Shaping a minibinder against a Treponema glycosyltransferase-like protein

The target is a glycosyltransferase 2-like domain-containing protein from Treponema, possibly a single domain of it: MNNSPIVSILMPTYNHEKYISQAIESVLAQETSYRYELLIHDDKSTDTTLKIAQEYAKKYPDKIFLLTEKENQGLLKSYKKLIGYSKGKYLAILESDDYWIDKNKLQMQIDFLENNYDYGIVAGDIRNIDENGNTITPPA

The starting design is a 66-residue minibinder: MAKIARFGQTPRRSRDPDRSRLDRLVQLGVIPLRPEAIEPVLREAGVPAELREALLEAWRRRRERR

Co-folded model of the target and the binder:
Amino acid sequence: MNNSPIVSILMPTYNHEKYISQAIESVLAQETSYRYELLIHDDKSTDTTLKIAQEYAKKYPDKIFLLTEKENQGLLKSYKKLIGYSKGKYLAILESDDYWIDKNKLQMQIDFLENNYDYGIVAGDIRNIDENGNTITPPA
Amino acid sequence: MAKIARFGQTPRRSRDPDRSRLDRLVQLGVIPLRPEAIEPVLREAGVPAELREALLEAWRRRRERR
Repeated sequence: MNNSPIVSILMPTYNHEKYISQAIESVLAQETSYRYELLIHDDKSTDTTLKIAQEYAKKYPDKIFLLTEKENQGLLKSYKKLIGYSKGKYLAILESDDYWIDKNKLQMQIDFLENNYDYGIVAGDIRNIDENGNTITPPA
Repeated sequence: MAKIARFGQTPRRSRDPDRSRLDRLVQLGVIPLRPEAIEPVLREAGVPAELREALLEAWRRRRERR
């Protein structure tokens, strides 16, 4: 019997108080039959980011797990820590200033990999946006 | 023979040097935690060696718990 989530969603965060709620809510809005865990790593934020993440982890203790730091370590080390704590068969990545538009993303991408063993990765398209959520043209 | 399928959309906010070096990781979407998929696919995608090693260690831990 395996009670592990099928996917671990890795969310590194640092000073994203304006964005992190939208990111977390886009995970919670996922319409999927698969069990997931959302791992949030706060890299010693100096704004209210940590407080917001703590409130979500308290509200969803079976889905959202929070990791903290005593000092800022940087994004690479944040990912290493998130990977080390993950339990899923799959990993998904959502940084705290991004969000998922498609409520079926996890269901479709995991279904695809479960049924297409010759695929190594399923990636999503990216739309670049500014700090206010307005679409911008990516650099060439 | 790793293949990459692309569907679904993720809005991303502004780039900086540290995020640019890890853009390939963000673009990977859902990653199966299997050694034959992890190392060669991730190396071809440009994922830093330190993260590839962390992913392989995560797989090893899962296998040893079965």

The site spans two target strands, Y90–I93 and I121–I129, an acidic loop containing E95, D97 and D98, and the helices around Y79 and F112. Every structure and outcome here comes from computation, not measurement. Each trial makes replacements in the incumbent, the best binder so far, and is compared with it.

1. Do R13→A and L51→R damage predicted binding? They do, badly. In the incumbent, loop residue R13 hydrogen-bonds to target Q22, D97 and D98, while L51 in the third helix rests against target L76, Y79 and K80. Alanine gives up a polar side chain, and arginine brings charge to a largely greasy patch. Either could hurt, but the variant cannot be placed reliably on the target.

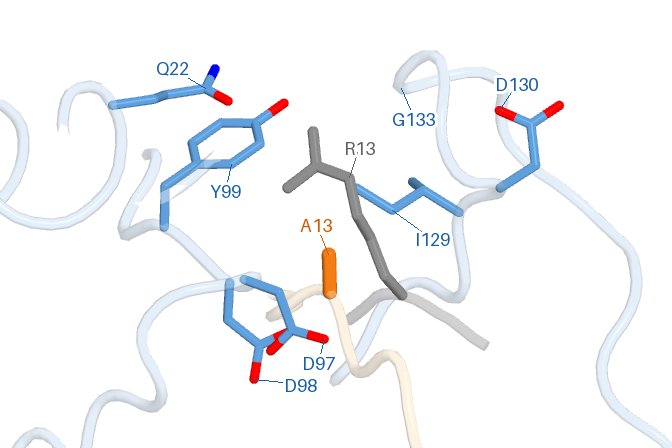
R13→A, overlaid on the earlier pose near target Q22, D97 and D98, with the old side chain gray, the new one orange and target residues blue. Dashes in these pictures mark polar contacts in a single prediction; a bond that most other predictions lack is treated as absent in the text.

2. Would Q9→H with L25→M make the binder worse or better? Worse, by prediction. Q9, on the second strand, lies against target D125, and L25, in the first helix, meets target Y79 and I93. Methionine stays hydrophobic but changes the shape. With no dependable model of this complex, neither replacement can be singled out.

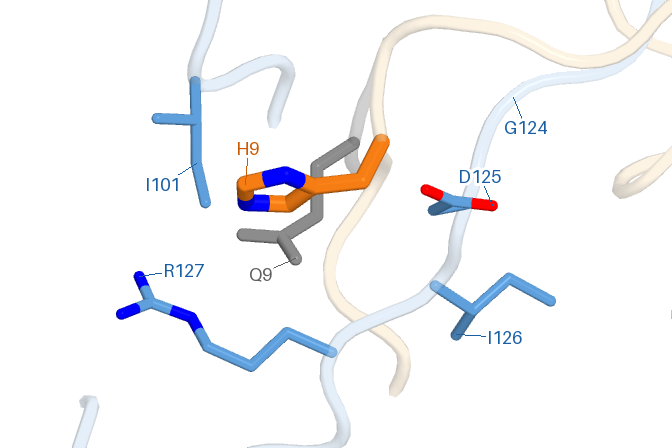
Q9→H beside target I101, D125 and R127.

3. How does L25→E alter the interaction? It is predicted to weaken it. Again the binder's placement is uncertain. Leucine suits target Y79 and I93, and putting a carboxylate against those hydrophobic side chains is probably costly.

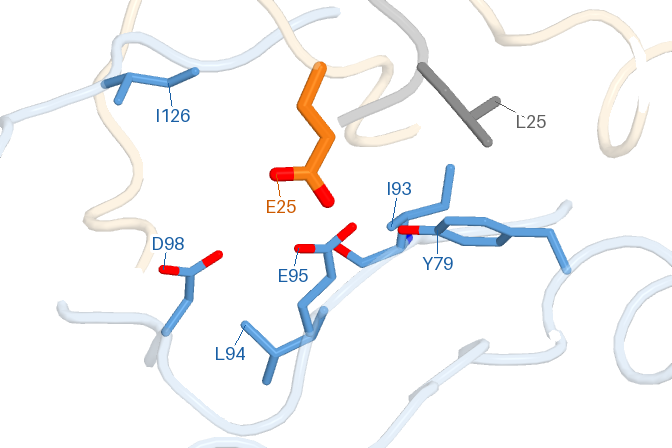
L25→E, overlaid on the earlier pose near target Y79, I93 and E95.

4. Does R6→N harm binding? It doesn't; predicted binding holds about steady, and the incumbent stays. Arginine on the first strand forms a salt bridge with target D125, whereas asparagine only grazes target A123, G124 and D125. That bridge appears dispensable.

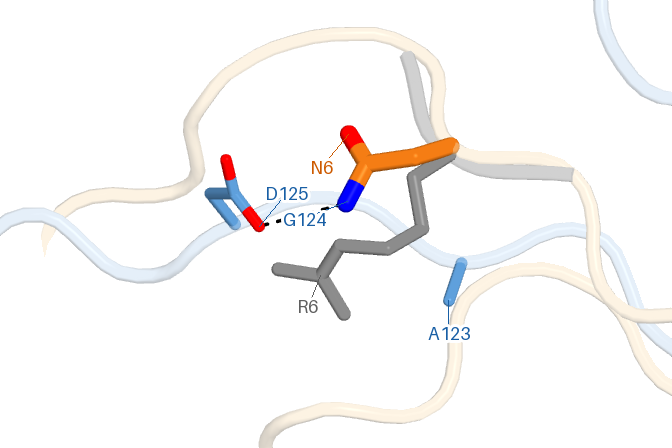
R6→N beside target A123, G124 and D125.

5. Would D23→S leave the binder worse off or better? Better, in the model, and this becomes the incumbent. Neither side chain at this first-helix position holds a steady contact with the target, so contacts don't explain the gain. Shedding a negative charge may help at a site with an acidic loop, but that is conjecture.

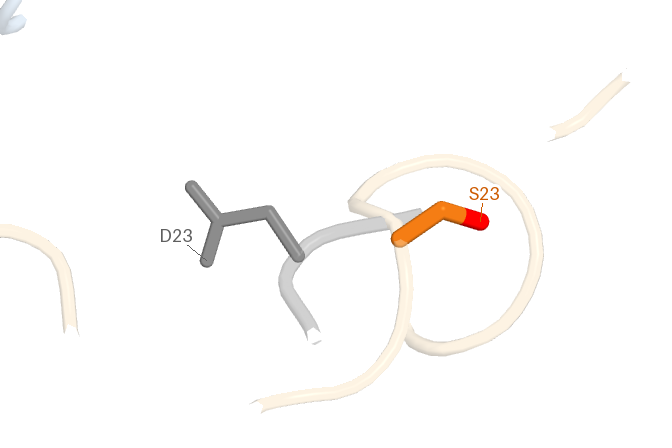
D23→S, with no target residue near enough to draw.

6. What do P11→I and I31→V do to the interaction? They diminish it, as modelled. On the second strand, isoleucine keeps proline's contacts with target Y99, I101 and I129, reaches R127 and adds a backbone hydrogen bond to Y99. On the third strand, valine loses the backbone bond to target L91 and the contact with I121. That loss is a plausible cause, though neither replacement is tested alone.

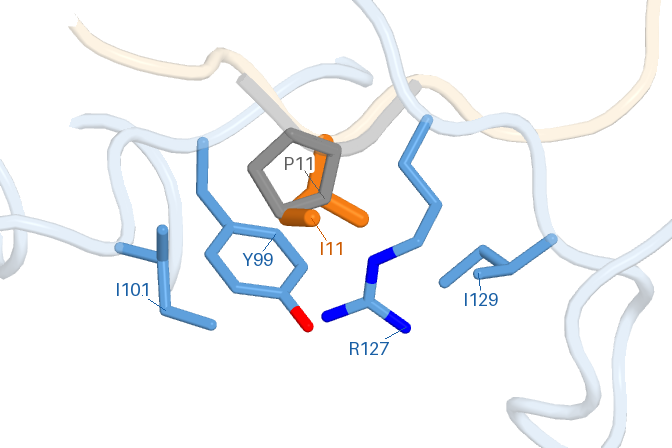
P11→I among target Y99, I101, R127 and I129.

7. Is A37→L bad for binding? It is; predicted binding suffers. Alanine in the second helix sits close against target G120, while leucine meets D118 instead, and binder R34 loses its hydrogen bond to the backbone of target Y119. In this setting, the larger side chain may shift how the helix sits.

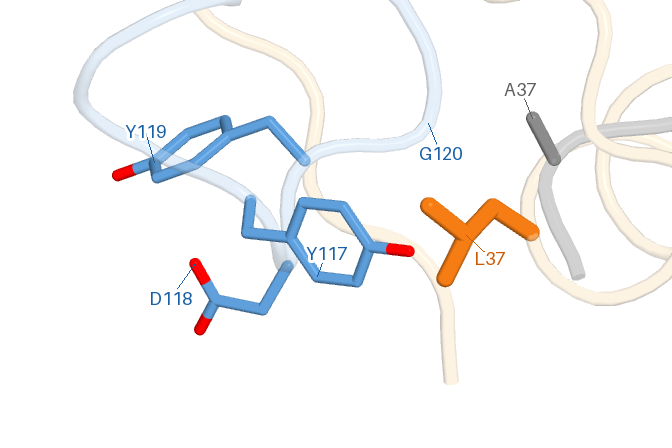
A37→L beside target D118, Y119 and G120.

8. Would A5→M with V30→M give a poorer binder or a better one? A poorer one, by prediction. On the first strand, methionine keeps alanine's contacts with target F112 and Y119. On the third, it keeps valine's with target Y90, Q109 and L113 and adds V7 and I110. The contacts show no obvious fault, though two long side chains might crowd this area.

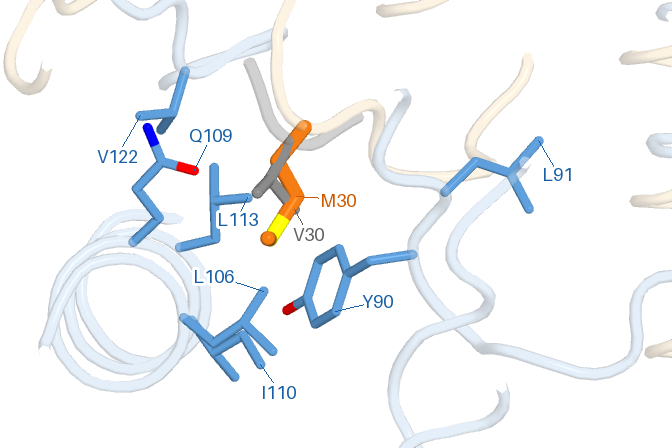
V30→M among target Y90, Q109, I110 and L113.

9. How does P32→D change the interaction? Its predicted strength is about the same, and the incumbent stands. Aspartate on the third strand gives up proline's contact with target L113 but gains a backbone hydrogen bond to G120. Neighboring binder L33 loses its bond to target K89, so gains and losses may cancel.

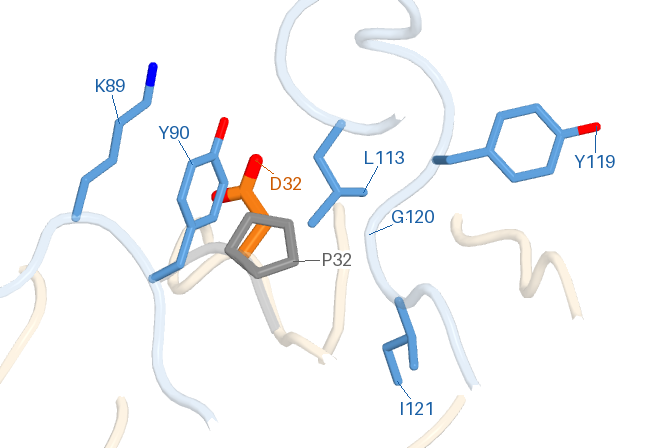
P32→D near target Y90, L113 and G120.

10. Do A5→W, G8→D, P32→M and A37→L together impair binding? They do, in the prediction. Tryptophan leaves target F112 and Y119 for M108, and its backbone pairs with target A123 and D125 instead of I121 and A123, suggesting a slipped strand. Binder loop residue 8 loses its backbone bond to target D125, and binder positions 32 and 37 now only brush the target. The blame cannot be apportioned.

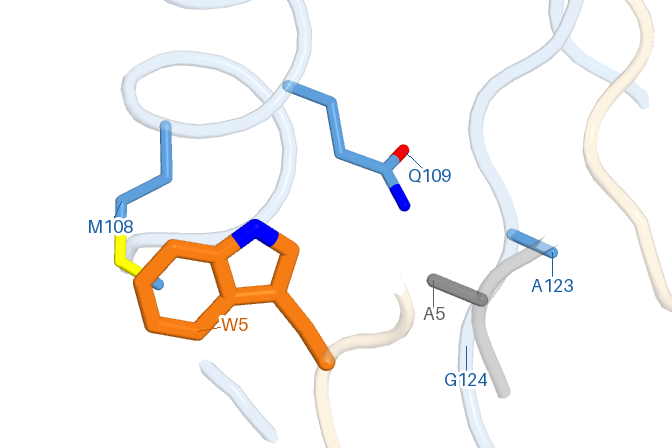
A5→W near target M108, Q109 and A123, with the old binder overlaid on the new pose.

11. Would P11→V, S20→T, L28→G and A37→L make the binder worse or better? Far better, by prediction, and all four pass into the new incumbent. Valine keeps the contacts with target Y99, I101 and I129 and adds a backbone bond to Y99, which proline, lacking an amide hydrogen, cannot donate. Threonine, in a loop, settles against target L75 and Y79, where serine hardly reached L75. Glycine, in another loop, gives up leucine's contacts with target A123, G124 and I126, but its backbone bonds to W100 as well as K105. L37 now spans target D118 to G120. No single replacement earns the credit: A37→L lost on its own, and the Y99 bond also appeared in a losing variant.

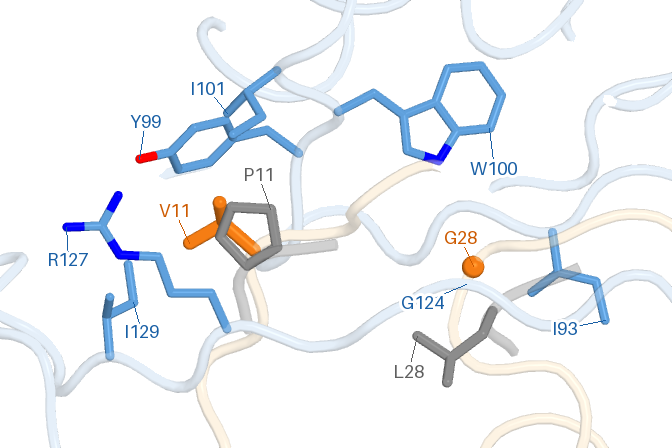
P11→V and L28→G with target Y99, W100, I101, G124 and I129.

12. How do I31→S and R62→N affect the interaction? They are predicted to weaken it greatly. Serine keeps the backbone bond to target L91 but no longer nestles against that residue. Asparagine, in the third helix, keeps arginine's bonds to the backbone of target S86 and G88 but loses the one to the S86 side chain. Both trials that shrink I31 fare worse, hinting that its hydrophobic bulk matters, though each includes another replacement.

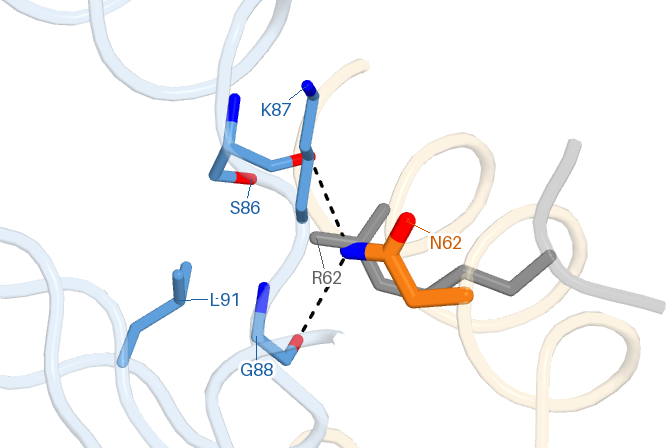
R62→N beside target S86, K87 and G88.

13. Do F7→Y and Q9→M damage binding? They do; predicted binding falls sharply. Tyrosine retains loop residue F7's contacts with target M108, Q109, F112 and V122 and adds a hydrogen bond to the M108 backbone. Methionine gains target I126 and a backbone bond to I101. These gains don't explain the result, although binder V26 loses its backbone bond to target G124, and a hydroxyl may sit poorly in a mostly hydrophobic pocket.

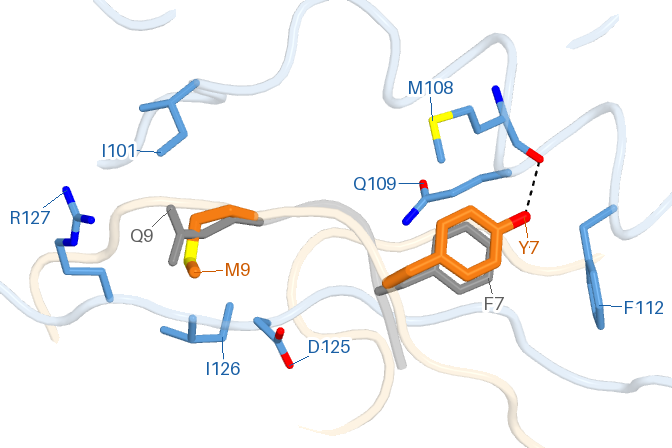
F7→Y and Q9→M with target M108, F112, I101 and R127.

14. Would T10→S make for a weaker binder or a stronger one? Weaker, as modelled. Both residues pair the second strand with the backbone of target D125 and R127, but only threonine also presses against target D98, W100 and I126. Its extra methyl group probably fills space that serine leaves empty.

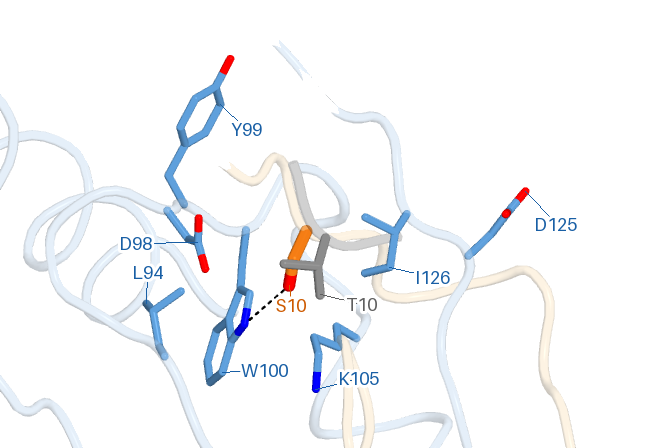
T10→S near target D98, W100 and I126.

15. What does T20→F do to the interaction? It lowers the predicted strength. The ring meets the same target residues as threonine, L75 and Y79. Binder R21 gains salt bridges to target E95 and D97, but the first strand loses backbone bonds to target D118 and I121. The bulk may nudge the binder out of position.

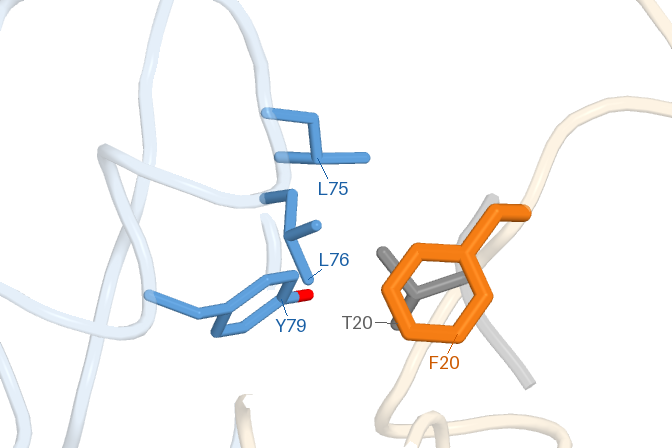
T20→F beside target L75, L76 and Y79.

16. Do Q9→D and G28→A hurt binding? They do, and the predicted loss is large. Aspartate loses glutamine's contact with target R127 and puts its negative charge close to target D125. Alanine trades glycine's backbone bonds to target W100 and K105 for one to G124 and a contact with I126. Charge repulsion and an altered loop are both plausible causes.

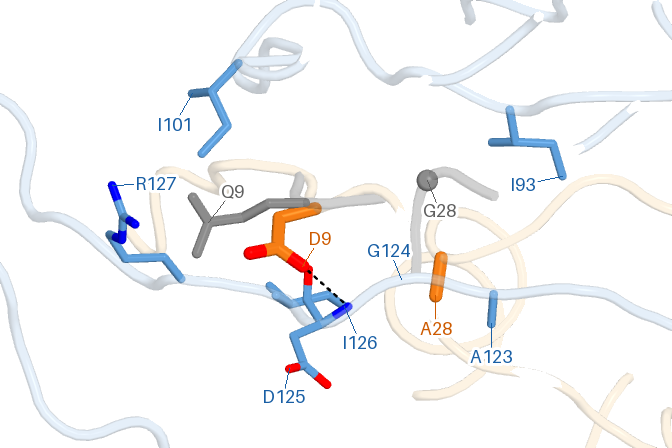
Q9→D and G28→A near target G124, D125, I126 and R127.

17. Would Q9→E with V41→L make the binder worse or better? Better, by prediction, and both are kept. Glutamate gives up glutamine's contacts with target I101 and D125 and forms a salt bridge with R127, perhaps because it reaches farther than aspartate. In the second helix, leucine lies against target G120 and I121, where valine only skimmed I121. Either or both may supply the gain.

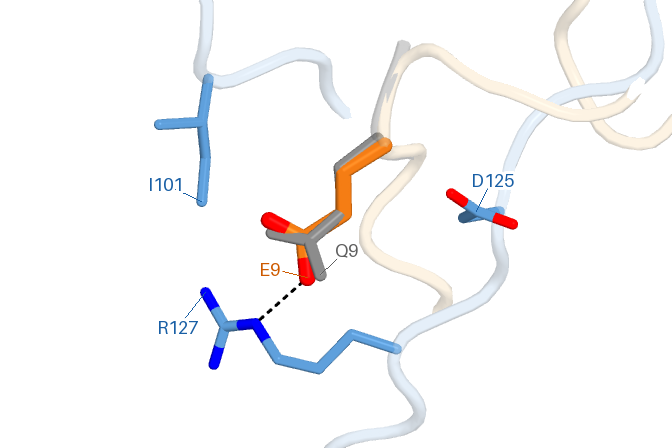
Q9→E with target I101, D125 and R127.

That last incumbent is the best design overall, with a confidently modelled interface and far better predicted binding than the start. It carries Q9→E, P11→V, S20→T, D23→S, L28→G, A37→L and V41→L: MAKIARFGETVRRSRDPDRTRLSRLVQGGVIPLRPELIEPLLREAGVPAELREALLEAWRRRRERR

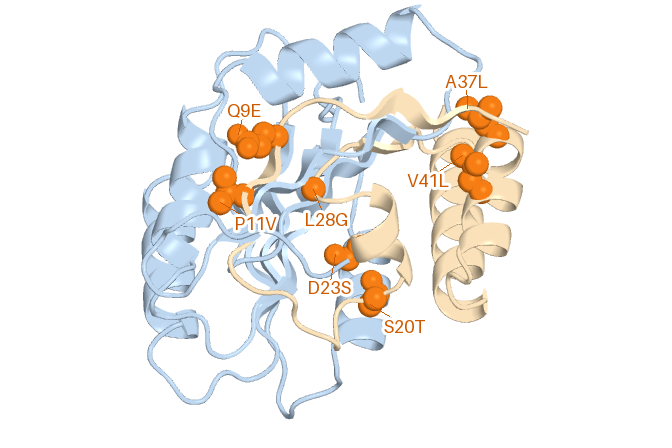
The final complex, with the target pale blue, the binder pale orange and side chains that differ from the start as orange spheres.

So what does this target want? The predictions favor a binder that pairs its backbone with the target's strands: binder positions 3–12 run along target D118–I129, and positions 29–33 along target K89–I93 and V122. Hydrophobic side chains of the right size accompany that pairing. The best design sets A5 and F7 against target F112, V30 against Y90 and L113, I31 against L91 and I121, and L51 against L76 and Y79. Threonine is preferred to serine at binder position 10 and to phenylalanine at 20. V11, G28, L37 and L41 are supported only in combination.

Among polar contacts, the favored design points R12 and R19 at the target's acidic loop, R13 at target Q22, E9 at target R127 and R62 at target S86 and G88. Serine beats aspartate at binder position 23 and, in the final model, hydrogen-bonds to target E95. Binder positions 6 and 32 each tolerate a polar substitute.

The predictions argue against an acid at binder position 25 and, less firmly because those replacements came with others, against extra bulk at 5, 7 and 30, a smaller residue at 31, or an aspartate beside target D125. Added contacts alone are a poor guide to which design the predictions will favor.